# Substitutions in a minibinder against a Helicobacter DNA-deoxyinosine glycosylase

Our target was DNA-deoxyinosine glycosylase from Helicobacter.

Target sequence: MQANIIHSHSFTPIFNQNSKVLILGSFPSITSETFGFYYGNSNNRFWSVLACVFNEVLPTSKDRHLQNKEIIKIQSDFLLTHHIALWDCVQTCKRKANNSSDTNLEILSFNDIARLVSKSQISTIFCNGKLARKAFDTLCSHHKDQTPNNNTILNLPIFTLPSTSSANARYKLEALIKEWSILKEFL

Starting binder sequence: MSRKNLTPEEWEDLIEAFEELIMIGLQSGMTDEEMFSLAKQFLPGLTDEQIEEFFRIVKRLRKMLEQ

In silico complex, binder last:
């Protein structure tokens, strides 16, 4: 008896009409969902790296003096002030709680990156890590309108930056900051 | 891994992608079958055997680093 189907949903995008660059992750993380915002678990270095790139101080979930809503507002305002948009490639997926088949996880939809770009000034895309880049490539191939050369996001410069995940032992914090500083060249 | 068609750069890109995939999977409580399914959807150029080999390699690497 299959009792449960589990759905995972990406956060809504952070952007406005003045956004110039888009940072993409691959897939929503349950730990980020618990905090209620992108990269919300303190183990991910994303917010620390961005704070350092822009010579600013940002709160994270380690700041016990602040509620999550306050942290999220400050982080969101920081992104918008710097003209940075933030989203993930996968919009929704489903999982069977008591699987019995070859297909235990199914991507149901990808986020409409082209529409986001059309509502903003986004001219450059940055993937946070190699998996995010692979997810982006998959998103582009699943965009099956069969109208070659009409996919505007394929014509944008696309960079893959080293993952800010704590699992990325190849990059110490200082090295991440150096690599992520390329954002400023496109703002 | 048994295919000689992968450049060193392509090999390293895949290792990094699989490291990230396993981390997301563990954080999301995914089974090995779910992680395999996700890999097939994000890495369609790989055969099932290649996906299994990369998972094995990355799991060994993680075990070594935890020493």
């Amino acid at each position: 008896m299959q009792a449960n189907i589990i759905h995972s949903h990406s956060f809504t995008p952070i952007f406005n009409q003045n956004s110039k660059v888009l940072i993409l992750g691959s897939f929503p993380s349950i730990t980020s969902e618990t905090f209620g915002f992108y990269y919300g678990n303190s183990n991910n270095r994303f917010w620390s790296v961005l704070a350092c790139v822009f010579n600013e101080v940002l709160p994270t979930s380690k700041d016990r003096h602040l509620q999550n809503k306050e942290i999220i507002k400050i982080q969101s305002d920081f992104l918008l002030t710097h003209h940075i948009a933030l989203w993930d490639c996968v919009q929704t997926c489903k999982r069977k709680a008591n699987n019995s088949s070859d297909t235990n996880l199914e991507i149901l939809s990808f986020n409409d990156i082209a529409r986001l770009v059309s509502k903003s000034q986004i001219s450059t895309i940055f993937c946070n890590g190699k998996l995010a880049r692979k997810a982006f490539d998959t998103l582009c191939s699943h965009h099956k309108d069969q109208t070659p050369n009409n996919n505007t996001i394929l014509n944008l410069p696309i960079f893959t930056l080293p993952s800010t995940s704590s699992a990325n032992a190849r990059y110490k914090l200082e090295a991440l900051i150096k690599e992520w500083s390329i954002l400023k060249e496109f703002l | 891994m048994s295919r000689k068609n992968l450049t060193p750069e392509e090999w390293e890109d895949l290792i990094e992608a699989f490291e990230e995939l396993i981390m997301i999977g563990l954080q999301s409580g995914m089974t090995d079958e779910e992680m395999f399914s996700l890999a097939k959807q994000f890495l369609p150029g790989l055969t099932d055997e290649q996906i299994e080999e990369f998972f094995r390699i990355v799991k060994r690497l993680r075990k070594m680093l935890e020493q």

Every structure and effect you will hear about came from computational prediction and may not reflect real binding.

## 1. Met30Tyr/Phe42Tyr

In the Met30Tyr/Phe42Tyr candidate, the predicted interaction was greatly weakened, and no reliable bound structure emerged. Met30, in a binder loop, had rested against the target's Phe27 and Leu105. Phe42, on the binder's second helix, had sat among target Phe27, Val90, Ile107, Leu131 and Ala135. Tyrosine brought a polar hydroxyl to both greasy sites, which they may have tolerated poorly, though we could not apportion the blame.

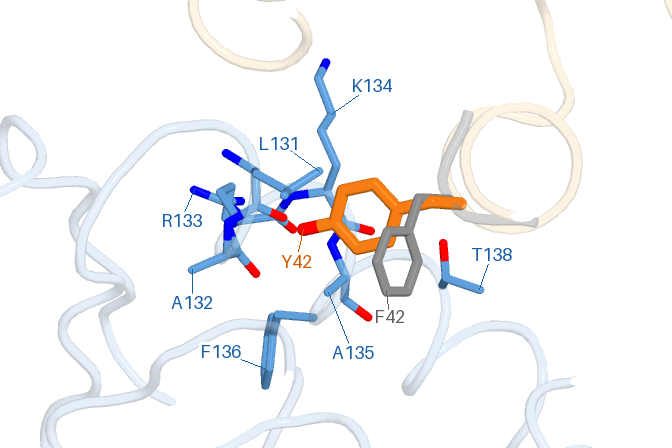
Phe42Tyr, laid onto the earlier pose near target Leu131, Lys134 and Ala135, with the old side chain gray, the new one orange and target residues blue. The close-ups each come from a single predicted structure, whose polar contacts are dashed; the discussion ignores those that don't recur across predictions.

## 2. Glu34Ile

When it came to Glu34Ile, predicted binding got far worse, with no dependable pose. The glutamate, on the second helix, had lain against target Arg95 and Leu105 and formed a salt bridge with the arginine. Isoleucine could offer the leucine a greasy surface but had nothing for the positive charge, which probably mattered more.

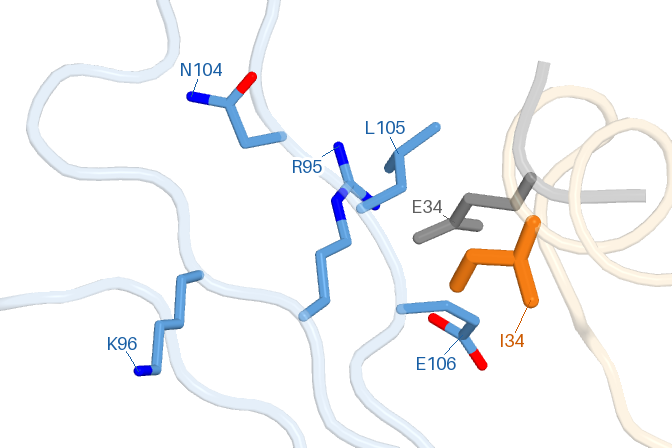
Glu34Ile with target Arg95, Asn104 and Leu105.

## 3. Gly29Glu

Gly29Glu was predicted to be about level with the running best. This loop position hydrogen-bonded to target Arg95 through its backbone, both before and after. A backbone bond can survive a change of side chain, and the new acid found no salt bridge to add. We kept glycine.

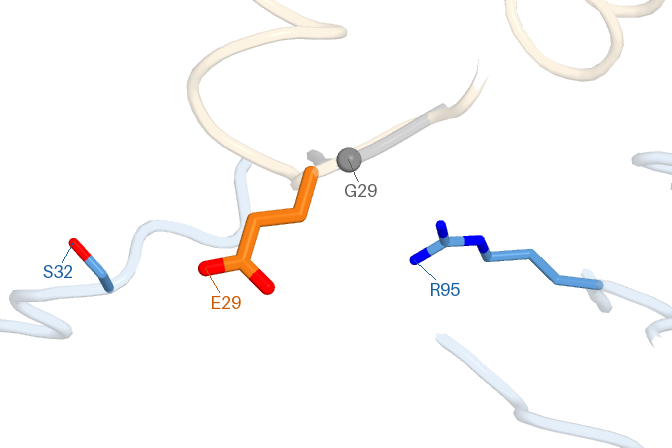
Gly29Glu with target Ser32 and Arg95.

## 4. Leu38Pro

With Leu38Pro, the modelled interaction was weakened. From the second helix, leucine had reached target Phe27, Leu105 and Ile107; proline reached only Leu105. Binder Met30 also lost target Phe27, and contacts shifted along the first helix. Proline is short and lacks the backbone hydrogen a helix relies on, so it probably cost both hydrophobic coverage and helical regularity.

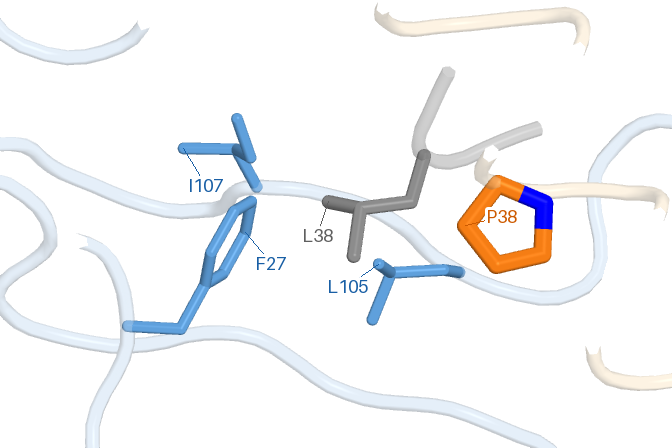
Leu38Pro with target Phe27, Leu105 and Ile107.

## 5. Asp13Asn/Glu33Asp

As for Asp13Asn/Glu33Asp, expected binding got much worse, and the binder could not be placed with confidence. Asp13, on the first helix, had formed a salt bridge with target Lys130, which neutral asparagine could not reproduce. Glu33, on the second helix, had no consistent target contact. The missing charge was the natural suspect, but aspartate is also a poorer helix former than glutamate, and neither substitution was tested alone.

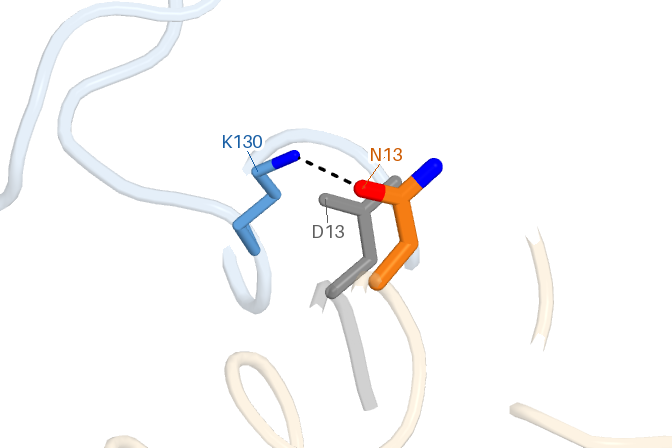
Asp13Asn with target Lys130.

## 6. Phe42His

Phe42His was a large predicted regression from the running best, and it yielded no trustworthy complex. Histidine kept a ring, but a smaller, polar one, where phenylalanine had nestled among target Val90, Ile107, Leu131 and their neighbors. Here we had an isolated substitution, and it suggested that this hydrophobic site needed a nonpolar ring.

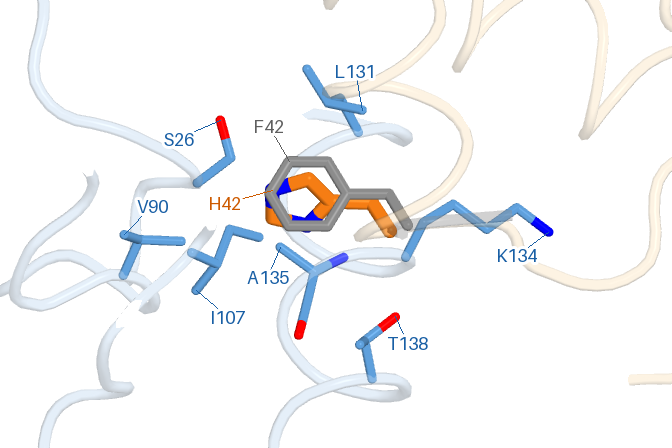
Phe42His, laid onto the earlier pose among target Val90, Ile107, Leu131 and Ala135.

## 7. Met30Glu

In the Met30Glu candidate, the computed interaction was sharply weakened, leaving the binder's placement uncertain. Methionine's flexible, nonpolar chain had covered target Phe27 and Leu105. Putting a carboxylate there probably meant stripping water from a charge with little in return, even with target Arg95 in the neighborhood.

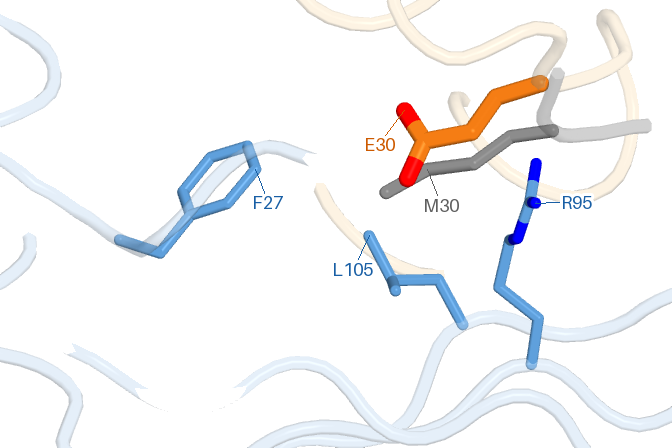
Met30Glu with target Phe27, Arg95 and Leu105.

## 8. Met23Phe/Gln27Trp

When we came to Met23Phe/Gln27Trp, predicted binding got far worse, and no convincing pose was found. Both positions lay on the first helix, where Met23 had leaned on target Ala167 and Gln27 had only grazed target Ser29, Ile30 and Thr31. Large, rigid rings may have crowded this edge of the interface, but either one could have been responsible.

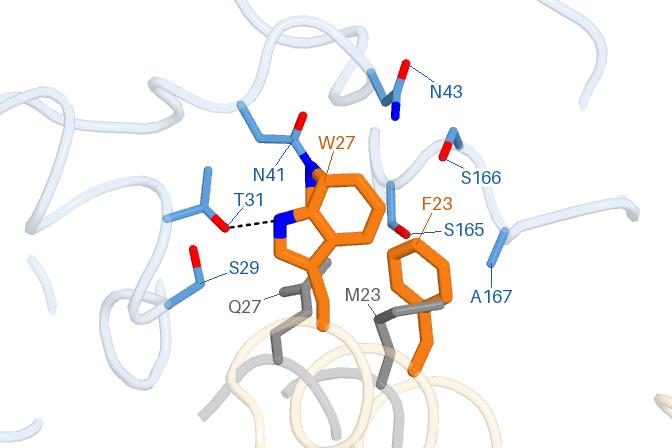
Gln27Trp and Met23Phe with target Ser29, Thr31, Ser165 and Ala167.

## 9. Glu16Gln/Glu34Tyr

For Glu16Gln/Glu34Tyr, the prediction was a steep regression from the running best. On the first helix, Gln16 still lay against target Lys130 and Arg170, but the glutamate's salt bridges to them were gone. Tyr34 still touched target Arg95, yet lost that salt bridge and the contact with Leu105. Nearby, binder Ser28 and Met30 lost contacts too. Removing acids that faced basic residues was the likely cause, although we could not separate the two substitutions.

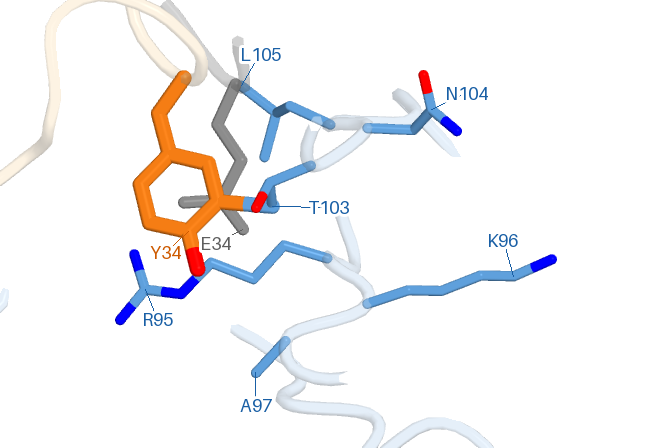
Glu34Tyr with target Arg95, Thr103 and Leu105.

## 10. Leu21Trp

With Leu21Trp, the predicted interaction was weakened. Leucine, on the first helix, had touched only target Leu131, whereas tryptophan also reached Phe27 and Leu105. But look at its neighbors: binder Ile24 and Met30 both lost target Phe27. The big ring seemed to displace existing packing, and new hydrogen bonds to target Ser163 evidently did not compensate.

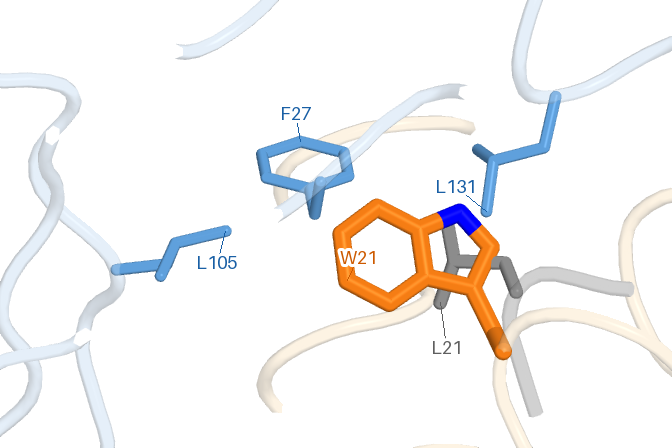
Leu21Trp with target Phe27, Leu105 and Leu131.

## 11. Glu19Gln/Ser37Gln

Turning to Glu19Gln/Ser37Gln, modelled binding got worse. On the first helix, Glu19 had formed a salt bridge with target Arg170, while glutamine merely brushed Ala167. On the second, the short Ser37 had hydrogen-bonded to the backbone of target Leu105, while the longer glutamine found no steady partner. Binder Ser28 also lost its backbone bond to target Arg95. Any of these losses could have contributed.

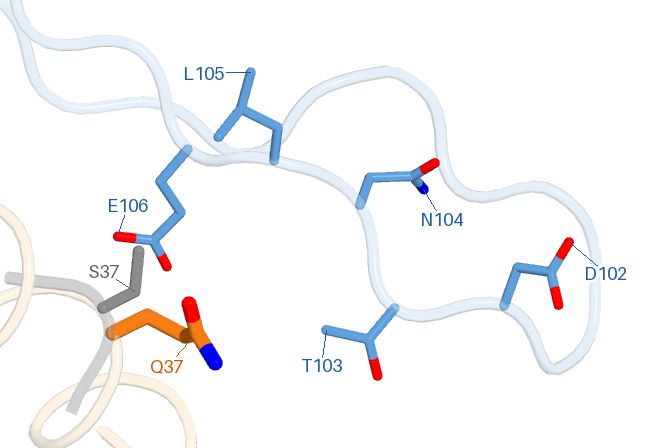
Ser37Gln with target Asn104, Leu105 and Glu106.

## 12. Met23Gln/Ile24Leu

Met23Gln/Ile24Leu was a predicted improvement on the running best. On the first helix, Gln23 kept methionine's contact with target Ala167, and Leu24 kept target Phe27 while also reaching Ser29. The gain came even though binder Glu16 lost its salt bridge to target Lys130.

Leucine branches farther from the backbone than isoleucine and sits more comfortably in a helix, while glutamine may have suited a serine-rich edge of the target. Neither could take the credit alone. We carried both forward in the new running best.

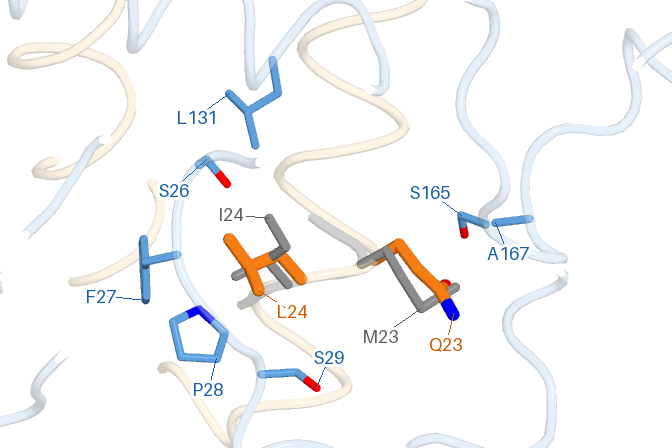
Ile24Leu and Met23Gln with target Phe27, Ser29, Ser165 and Ala167.

## 13. Ser28Asn/Glu34Asp

In the Ser28Asn/Glu34Asp candidate, the predicted interaction was essentially preserved. At the end of the first helix, Asn28 kept serine's hydrogen bond to the backbone of target Ile30 and touched Ser29, but gave up the backbone bond to Arg95. Asp34 retained the Arg95 salt bridge and added a hydrogen bond to the backbone of target Leu105. Elsewhere, binder Glu12 lost its salt bridge to target Arg170.

Gains and losses apparently balanced, and the result fitted the idea that charge mattered more than length at binder position 34. The running best stayed in place.

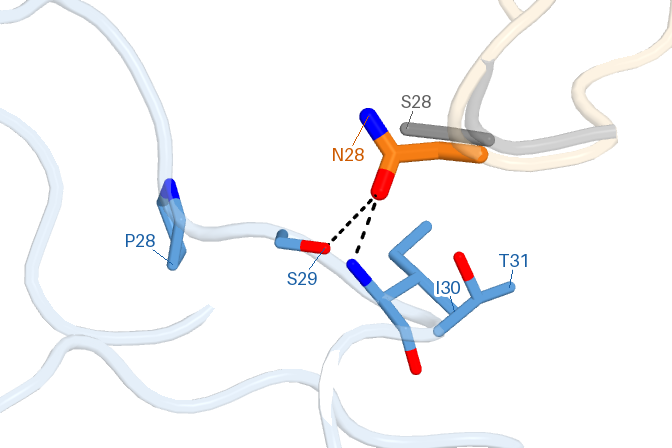
Ser28Asn with target Ser29, Ile30 and Thr31.

## 14. Leu61Lys

When it came to Leu61Lys, expected binding stayed about where it was. This position lay on the binder's third helix, and neither side chain made a lasting contact with the target. That probably explained why so large a chemical change counted for so little. We kept leucine.

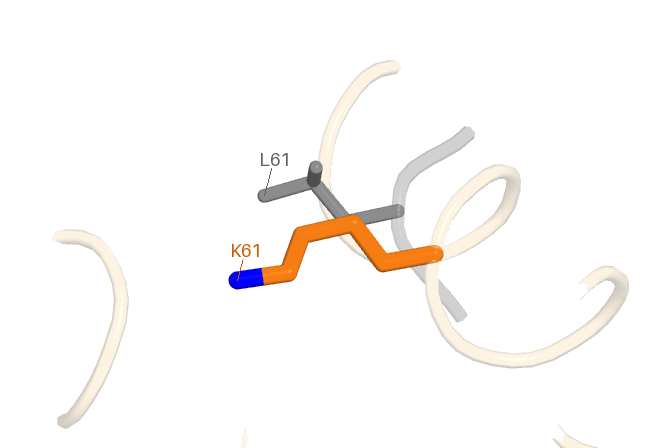
Leu61Lys, with no target residue near enough to be drawn.

## 15. Glu33Asn

Glu33Asn was predicted to improve on the running best. Glutamate had scarcely touched target Ser101, whereas asparagine hydrogen-bonded to the backbone of target Thr103. Along the same helix, Glu34 gained a hydrogen bond to target Thr103, and Ser37 came against target Asn104. A short, neutral amide may have let the helix settle closer, while removing a negative charge near target Asp102. We carried it forward.

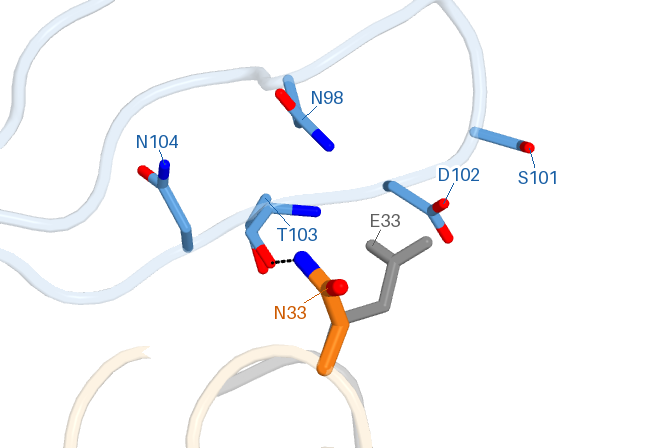
Glu33Asn with target Ser101, Asp102 and Thr103.

## 16. Glu16Asn

With Glu16Asn, the computed interaction was severely weakened, and no reliable pose remained. In the running best, Glu16 had lain against target Lys130 and Arg170, so this was not simply a matter of breaking a steady salt bridge. Asparagine is shorter, uncharged and less at home in a helix. It probably lost both reach and general attraction to this basic patch, in keeping with the earlier candidate carrying Gln16.

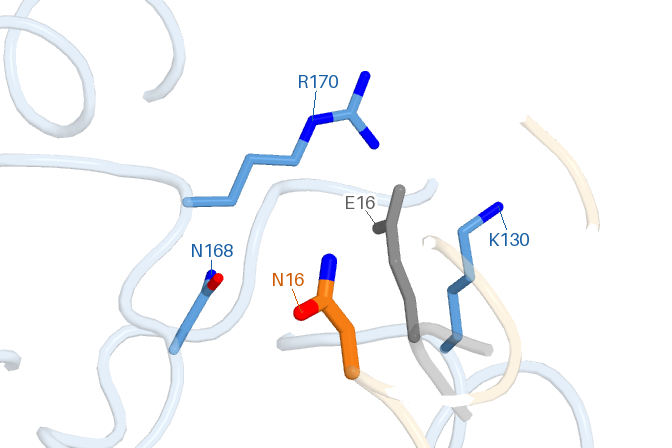
Glu16Asn with target Lys130, Asn168 and Arg170.

## 17. Glu19Asp/Glu34Pro

As for Glu19Asp/Glu34Pro, predicted binding got far worse, without a credible bound arrangement. Glu19 had been paired with target Arg170, and aspartate kept the charge on a shorter arm. Glu34 had held the salt bridge to target Arg95 and the hydrogen bond to Thr103, neither of which proline's side chain could make. Given what Glu34Ile had done alone, proline was the likelier culprit, though Asp19 was not cleared.

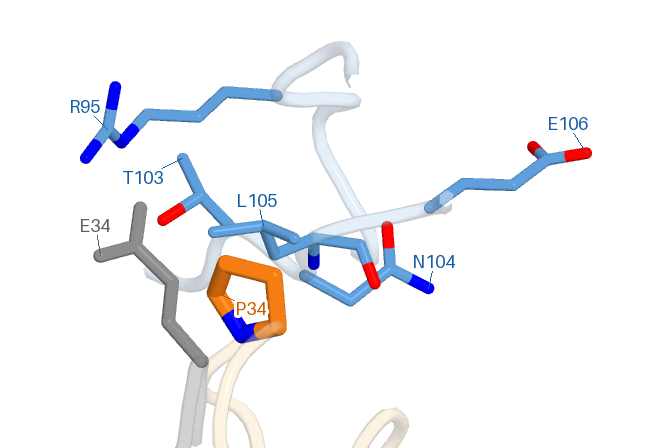
Glu34Pro, laid onto the earlier pose near target Arg95, Thr103 and Leu105.

## 18. Ala17Thr

For Ala17Thr, the prediction was an improvement on the running best. Alanine, on the first helix, had touched target Lys130; threonine lay against Leu131 and Lys134 instead. Binder Asp13 gained a salt bridge to target Lys134, although it no longer packed against Lys130, and binder Ser37 slipped away from target Asn104. The modest extra bulk probably filled space beside the leucine and the lysine's nonpolar stem. We kept this substitution.

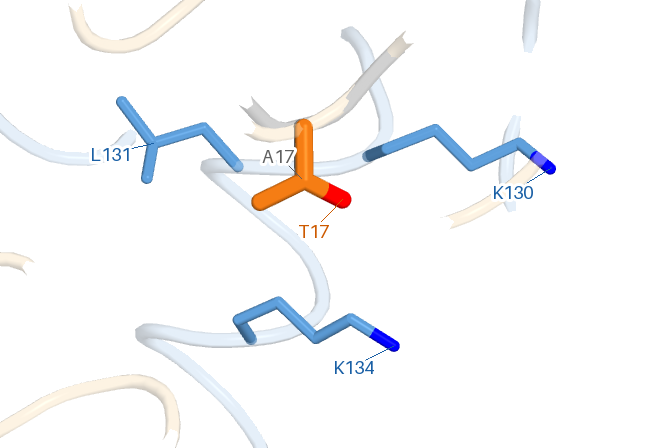
Ala17Thr with target Lys130, Leu131 and Lys134.

## What this target wanted from a binder

The best design overall carried Ala17Thr/Met23Gln/Ile24Leu/Glu33Asn. It was predicted to bind far better than the starting design, with a confidently modelled interface.

Final binder sequence: MSRKNLTPEEWEDLIETFEELIQLGLQSGMTDNEMFSLAKQFLPGLTDEQIEEFFRIVKRLRKMLEQ

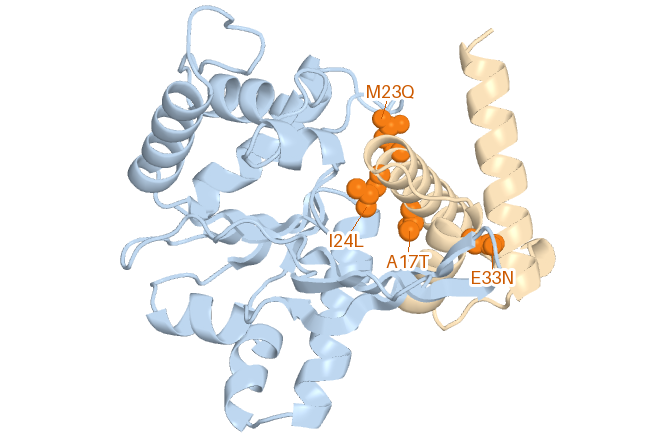
The whole final complex, with the target pale blue, the binder pale orange and the side chains that differ from the start as orange spheres.

So what did the predictions favor? At the center, they favored nonpolar side chains from binder Leu21, Leu24, Met30, Leu38 and Phe42 over the patch formed by target Phe27, Val90, Leu105, Ile107 and Leu131. Fit appeared to matter as much as size, since tryptophan at binder position 21 touched more of the target and still fared worse.

Around that center, they favored acids facing the target's bases. Binder Glu12, Glu16 and Glu19 paired with target Arg170, binder Asp13 with target Lys130 and Lys134, and binder Glu34 with target Arg95. Isolated substitutions made the case most clearly at positions 16 and 34, and aspartate appeared acceptable at 34.

The favored design also hydrogen-bonded to the target's backbone through binder Glu20, Ser28, Ser37 and Gln41, though Glu20 and Gln41 were never varied. At the edges, the predictions preferred modest polar side chains: Thr17, Gln23 as tested together with Leu24, and Asn33, which ended up resting against target Asp102.

And what should you avoid? The predictions argued against neutralizing those acids, putting polar or charged groups at binder positions 30 and 42, adding bulky rings along the first helix, and placing proline in the second.